The starting design is a nanobody directed at an NlpC/P60 domain-containing protein from Acinetobacter, and the prediction finds no settled way for it to sit there. All structures and binding outcomes here come from computed models and their interface scores, not from measurement.

Target sequence: MSIDNLLDRTWSNEYTCNEFAIEAWMQITGEDIAKRLQDSLNGQKPFKKLRKQKSPCIVYMTNNDRSSTHVGLFYCDKLLHLTPCGVQFIPLEFMQNHFKEVRFYK

Starting nanobody: QVQLVESGGGLVQAGGSLRLSCAASGSDRPMDFMGWYRQAPGKQRELVAAIYSNGKTKYGDFVKGRFTISRGNAKNTVYLQMNSLSVEDTAVYYCAAVLMMPIGYVKPYWGQGTQVTVSS

Predicted complex (target, then binder):
């Protein structure tokens, strides 16, 4: 599945890494995960934690600081994510040891 | 502004060794990641070795203990010692370096590549 149409998304107060991840997941898998994200905020566990990355999966990145969390997707052996500086589709290892914890979910 | 200068490639016989060097200039702070990728004709670029600012290392599975990445004493310099080379190691080797910016943005830099050719 091509992701070329996603590469022009831009960060805003209404569209961050979370909204990008929802849109990209829908395009790649056909599933709308917005409800699953809301359920997770309500204390439910609608995502399965993976031992290691799997294409596709959700990548959650944190320094265990409230302002230091970030989310993207692992797809075609790369990280797809939106930052304030734009969309990147990069090797996962570029980011992996820059956060205290990286988790994978599906 | 950040530039990567690679050296050390060349022609070597199978079973031999090479040492690749990469120095990053134009940054006052250490790189968060420095490493080596390789690409042989008709193949995808693949990770060879990486070293992070905290000293942790990572190797591609094909390395199998034959290669070692290390830091130089000079700021933002890394070396790749490649031993027991075989024809399958023939590729262009690219240095990569990364600065991590706030909020997860990754600023990558790539070298121009250096050819490693292993003859049988």
């Amino acid at each position: 599945m091509s992701i070329d149409n996603l590469l022009d998304r831009t960060w805003s107060n209404e569209y961050t890494c979370n909204e990008f991840a929802i849109e990209a997941w829908m395009q790649i898998t056909g599933e709308d995960i917005a409800k699953r994200l809301q359920d997770s905020l309500n204390g439910q566990k609608p995502f399965k934690k993976l031992r290691k990355q799997k294409s596709p999966c959700i990548v959650y990145m944190t320094n265990n600081d409230r302002s230091s969390t970030h989310v993207g997707l692992f797809y075609c052996d790369k990280l797809l994510h939106l930052t304030p500086c734009g969309v990147q589709f990069i090797p996962l290892e570029f980011m992996q040891n820059h956060f205290k914890e990286v988790r994978f979910y599906k | 502004q950040v530039q990567l200068v690679e050296s050390g490639g060349g022609l070597v016989q199978a079973g031999g060794s090479l040492r690749l060097s990469c120095a990053a200039s134009g940054s006052d702070r250490p790189m968060d990641f420095m490493g080596w990728y390789r690409q042989a004709p008709g193949k995808q670029r693949e990770l060879v070795a990486a070293i992070y600012s905290n000293g942790k290392t990572k190797y591609g599975d094909f390395v199998k203990g034959r290669f070692t990445i290390s830091r130089g004493n000079a700021k933002n310099t890394v070396y790749l010692q490649m031993n027991s080379l075989s024809v399958e190691d023939t590729a262009v080797y690219y240095c990569a370096a990364v600065l991590m910016m706030p909020i997860g943005y990754v600023k990558p830099y790539w070298g121009q590549g250096t050819q490693v050719t292993v003859s049988s």

Each step mutates the baseline, the best design so far. Mutations are always in the nanobody, and target residues are marked as such.

Step 1 combines F33A+P108E, in CDR1 and CDR3, where the uncertain pose leaves the original contacts unknown. The pair scores below the baseline. It has no reliable pose either, so the cost of losing an aromatic ring cannot be separated from that of adding a charge.

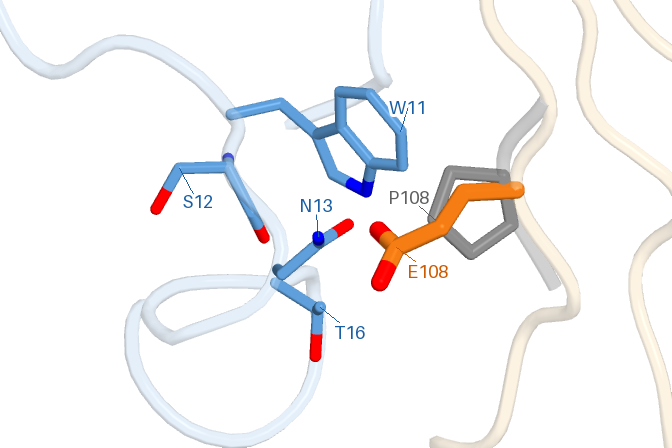
P108E near target W11, S12, N13 and T16, with the old binder laid onto the new pose, the old side chain gray, the new one orange and target residues blue. The close-ups each come from a single predicted structure, whose polar contacts are dashed; some don't hold up in repeat predictions, and the text doesn't count them.

Step 2 makes Y105L, replacing a CDR3 tyrosine with no assignable partners. The mutation is predicted to be harmful. Leucine keeps the hydrophobic character without the ring or hydroxyl, but no trustworthy contacts explain the decline.

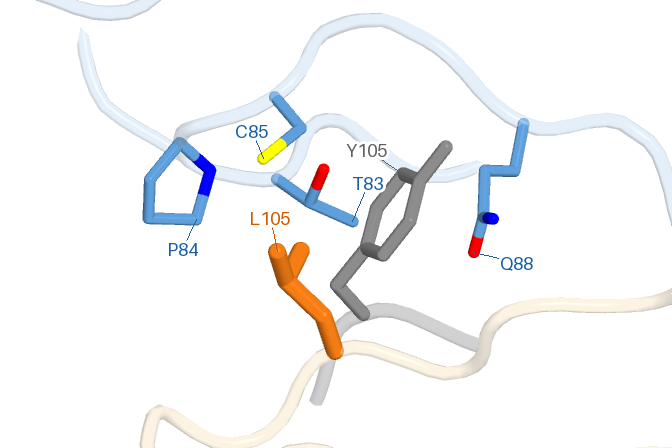
Y105L beside target T83, P84, C85 and Q88.

Step 3, F33R+Y105E, puts charges in place of both of those unplaced aromatics. It is inferior by the score and still fails to settle on the target, so the starting design remains the baseline.

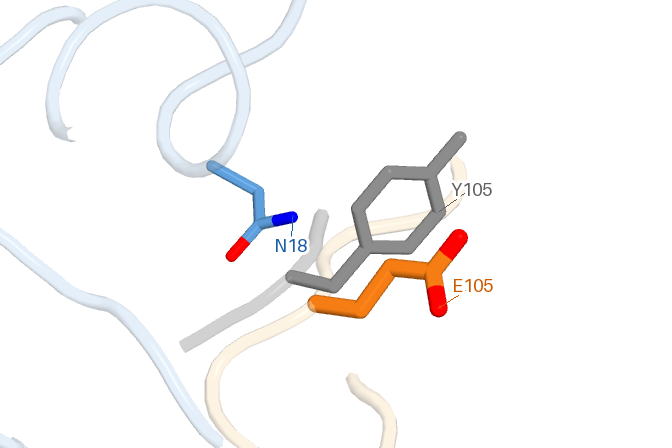
Y105E near target N18, with the old binder laid onto the new pose.

Step 4 makes M100Y in CDR3, at a methionine whose contacts are likewise undefined. It scores far above the baseline and is carried forward. A well-defined pose appears, in which Y100 rests against target N97 and H98 and hydrogen-bonds to the backbone of target F94 and N97. These lie in a helix, and a rigid ring tipped with a hydroxyl probably suits it by offering packing and polar anchoring together.

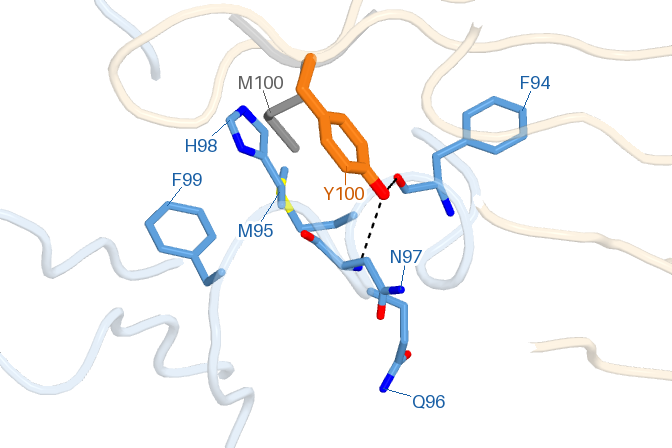
M100Y alongside the target stretch from F94 to F99.

Step 5, Y100T, shortens the side chain that holds this helix. The predicted damage is large. T100 retains only packing with target H98, and the losses spread: A96 leaves target F94, I103 leaves target W11, and M101 loses its backbone hydrogen bond to target H98. A hydroxyl apparently needs tyrosine's reach to be useful here.

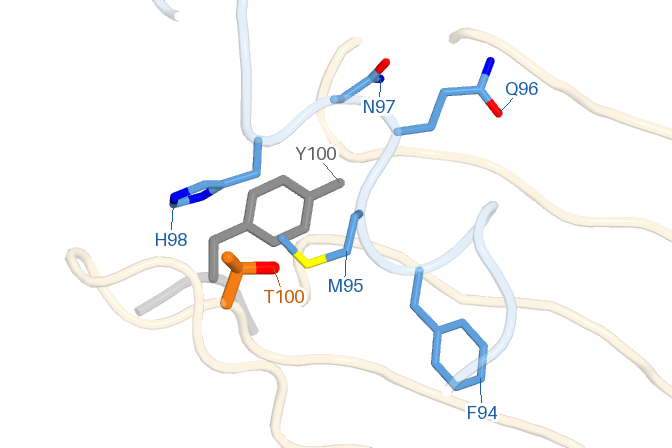
Y100T with target F94, N97 and H98.

Step 6 is A96G+V106L, both in CDR3. A96 touches target F94, while V106 lies against target I90, F94 and M95 and makes a backbone hydrogen bond to target Q88. The variant is far inferior by the score. Its pose becomes uncertain; glycine may loosen the base of the loop, or leucine may crowd its site, but neither effect is isolated.

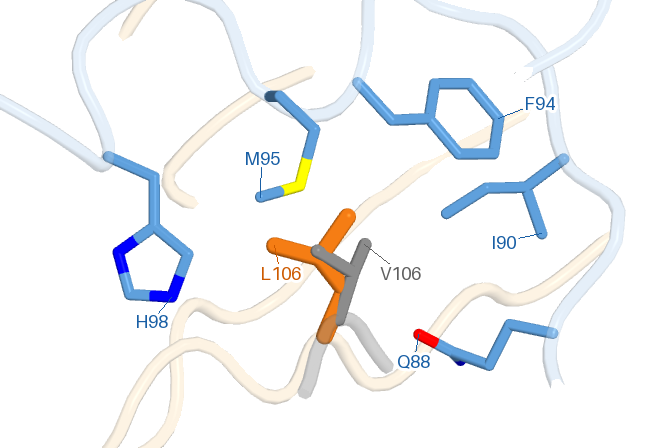
V106L among target Q88, I90, F94, M95 and H98.

Step 7 introduces M101E+G104P in CDR3. M101 bonds through its backbone to target H98, and G104 only grazes a patch that includes target H70, T83 and F99. The pair is predicted to be advantageous and joins Y100 in the baseline. E101 keeps the backbone bond, and P104 nestles against target H70, P84 and F99. I103 gains a backbone bond to target H98 and framework Y37 meets target P91, while Y52, I103 and V106 give up packing with target Q96, W11 and I90, respectively. Proline plausibly fills space and stiffens the loop, though glutamate may share the credit.

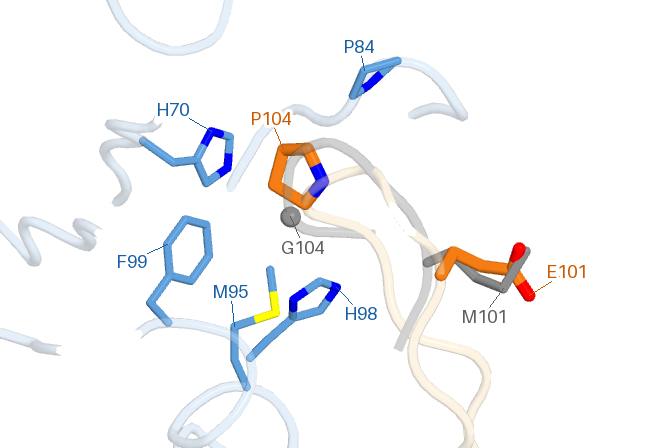
M101E+G104P with target H70, P84, M95, H98 and F99.

Step 8, Y100S+P104H, changes the tyrosine on the target helix and the proline facing target H70, P84 and F99. The score falls far below the baseline. S100 hardly reaches target H98, H104 misses target P84, and the backbone bonds from E101, I103 and Y105 to target H98 disappear. Serine is probably too short, as threonine seems to be, but histidine could also displace the loop.

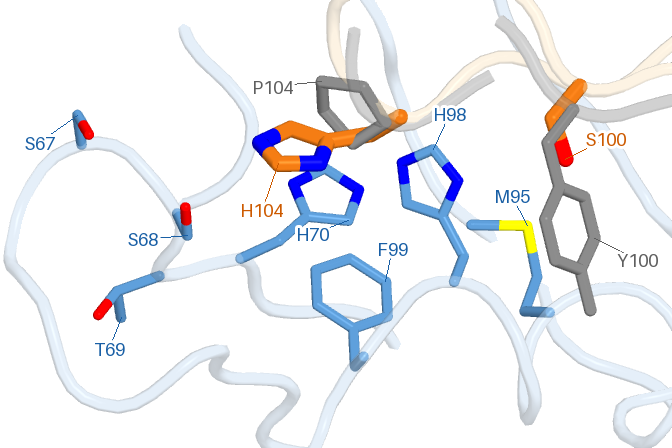
Y100S+P104H near target T69, H70, H98 and F99.

Step 9 makes Y105R+P108A. In the baseline, Y105 covers target T83, C85 and Q88 and bonds through its backbone to target H98, while P108 leans on target F94. The combination is predicted to be very harmful. No dependable pose remains, perhaps because packing is disturbed on both patches at once.

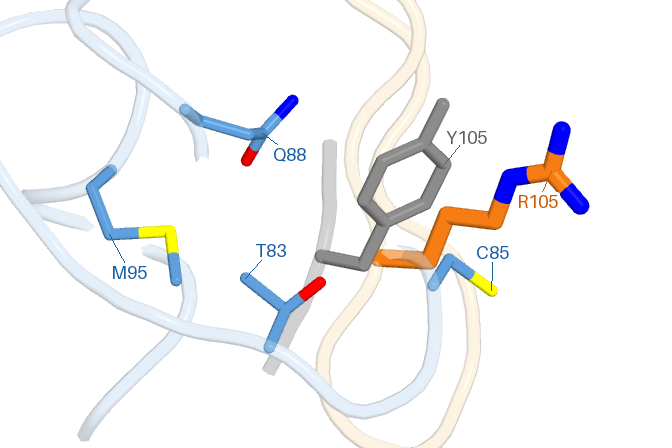
Y105R near target T83, C85, Q88 and M95, with the variant laid onto the earlier pose.

Step 10 changes only the proline that meets target H70, P84 and F99, through P104V. By the score it is greatly inferior. Valine still touches target H70 and F99 and makes its own backbone bond to target H98, but it loses target P84, and I103 and Y105 lose their bonds to that histidine. Since the two residues are similar in size, the backbone shape imposed by proline probably matters more than hydrophobic bulk.

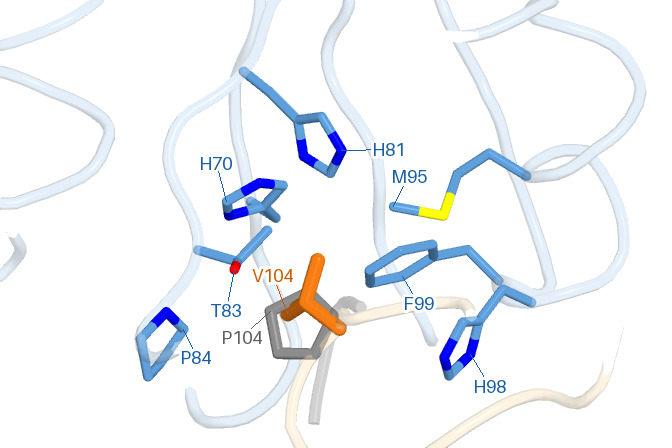
P104V beside target H70, P84, H98 and F99.

Step 11 is E101I+Y105S. Both original residues make backbone bonds to target H98, and Y105 also lies across target T83, C85 and Q88. This variant scores below the baseline. The bonds survive, but serine loses the tyrosine's packing, and I103 comes away from target P84. The missing ring is the likelier cause, although isoleucine is not tested alone.

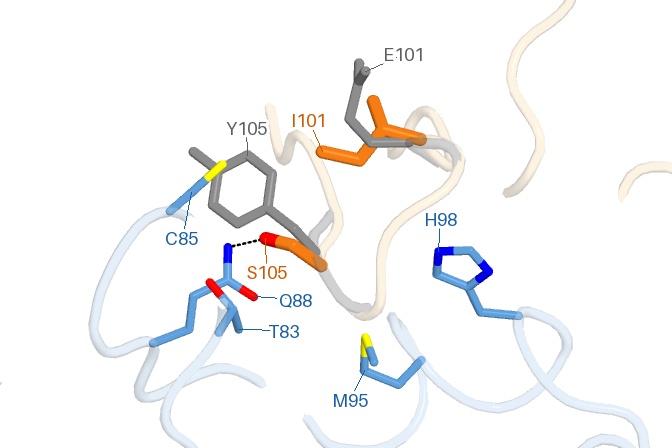
E101I+Y105S with target T83, C85, Q88, M95 and H98.

Step 12, Y100W+I103V, alters the tyrosine bonded to target F94 and N97 and the isoleucine contacting target P84 and H98. It is predicted to be damaging. V103 keeps those contacts, and W100 preserves the helix packing and the bond to target F94, though not the bond to target N97. V106 shifts from target H98 to target F94, and Y105 loses its backbone bond. The larger ring may nudge the loop out of position.

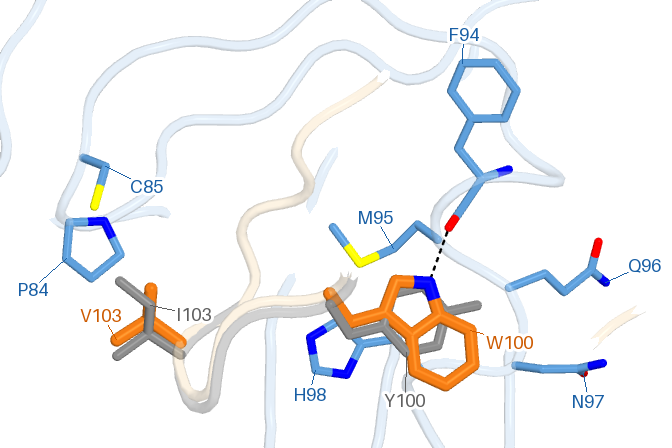
Y100W+I103V near target P84, F94, N97 and H98.

Step 13 makes P104F+V106L. P104 sits against target H70, P84 and F99; V106 touches target M95 and H98 and bonds to target Q88. The result scores far below the baseline. Yet F104 adds target W11, T69 and T83, L106 adds target I90 and F94, and N54 in CDR2 gains a hydrogen bond to target N97. Lost are position 104's contact with target P84 and the I103 backbone bond to target H98. Broader contact apparently cannot make up for a poorer fit of the loop.

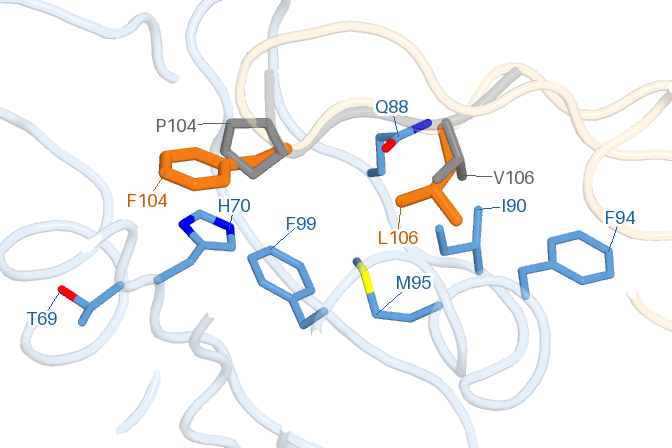
P104F+V106L among target T69, H70, I90, F94 and F99.

Step 14, V106N, places a polar amide where valine meets target M95 and H98 and bonds to target Q88. The mutation is predicted to be severely damaging. The nanobody can no longer be placed with confidence, possibly because asparagine would have to shed water to enter a largely hydrophobic site.

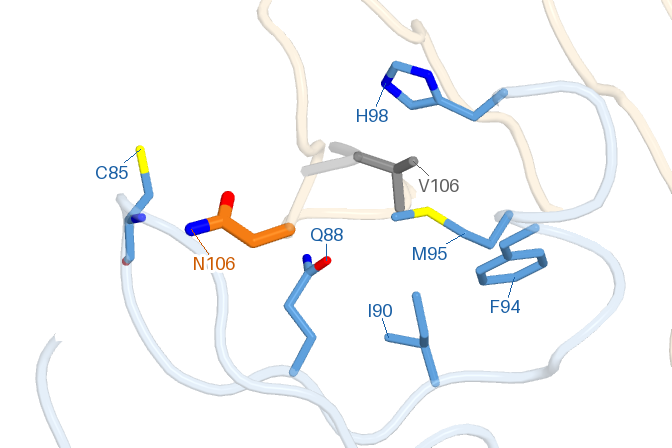
V106N near target Q88, I90, F94, M95 and H98, with the variant laid onto the earlier pose.

Step 15 makes A96W, enlarging the alanine that touches target F94. It is far inferior by the score. Again the pose is unresolved, and a reasonable inference is that a space suited to a methyl group cannot hold an indole ring.

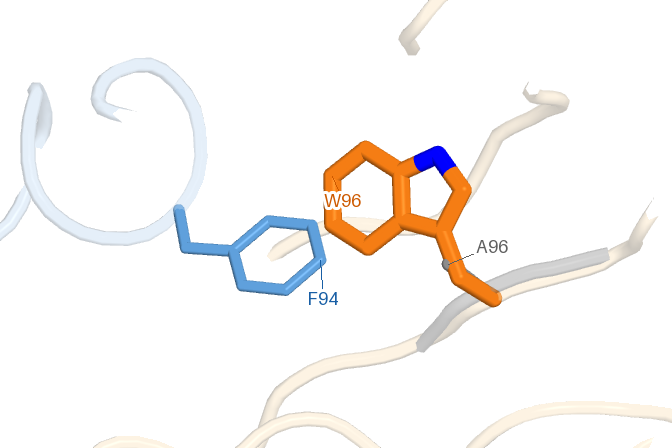
A96W beside target F94, with the variant laid onto the earlier pose.

Step 16 is E101Y+I103G. Both original residues bond through their backbones to target H98, and I103 also touches target P84. The pair is predicted to be helpful and becomes the baseline. Both bonds persist, and although glycine gives up target P84, P104 gains target T83 and K58 in CDR2 gains target E93. Y100 loses its bond to target N97, and Y105 its bond to target H98, so neither appears essential. Glycine may ease the turn before the proline, but the contacts do not clearly explain the gain or assign it to one mutation.

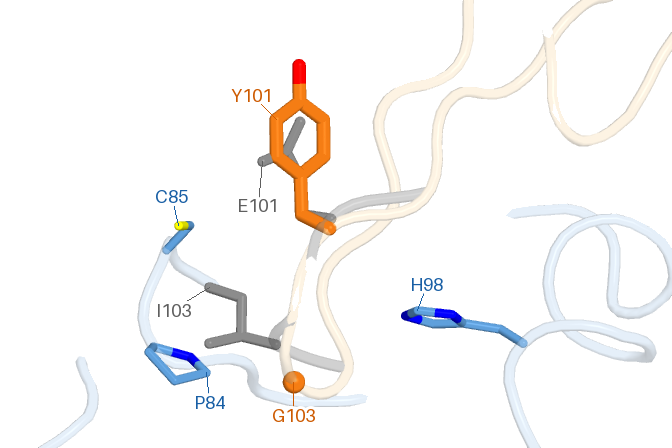
E101Y+I103G with target P84, C85 and H98.

The best design overall carries M100Y+M101Y+I103G+G104P. It is far superior to the start by the score, and its interface is predicted with confidence.

Final nanobody: QVQLVESGGGLVQAGGSLRLSCAASGSDRPMDFMGWYRQAPGKQRELVAAIYSNGKTKYGDFVKGRFTISRGNAKNTVYLQMNSLSVEDTAVYYCAAVLYYPGPYVKPYWGQGTQVTVSS

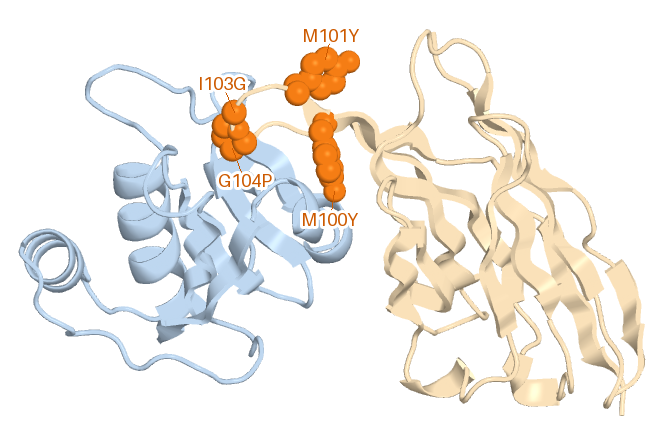
The whole final complex, with the target pale blue, the nanobody pale orange and side chains that differ from the start as orange spheres.

The predictions favor a binder that wraps the target helix from E93 to H98. Target F94 is surrounded by nanobody F33, Y37, A96, V98, P108 and W110, a hydrophobic surface built from CDR1, CDR3 and the framework. Nanobody Y37 hydrogen-bonds to target E93 and Y52 to its backbone, with L47 and K58 packed alongside. Several of these positions are never mutated, so their roles rest on the modelled structure alone.

Within CDR3, the predictions prefer tyrosine at 100 to pack along the helix and reach its backbone, proline at 104 against target H70, P84 and F99, and a compact hydrophobic valine at 106. Tyrosine at 105 covers the target loop around T83 and C85, and alanine suits 96. Positions 101 and 103 hold target H98 through their backbones and seem to allow more side-chain variety. The changes to avoid are short side chains at 100, replacing the proline at 104, removing the ring at 105, a polar residue at 106 and bulk at 96.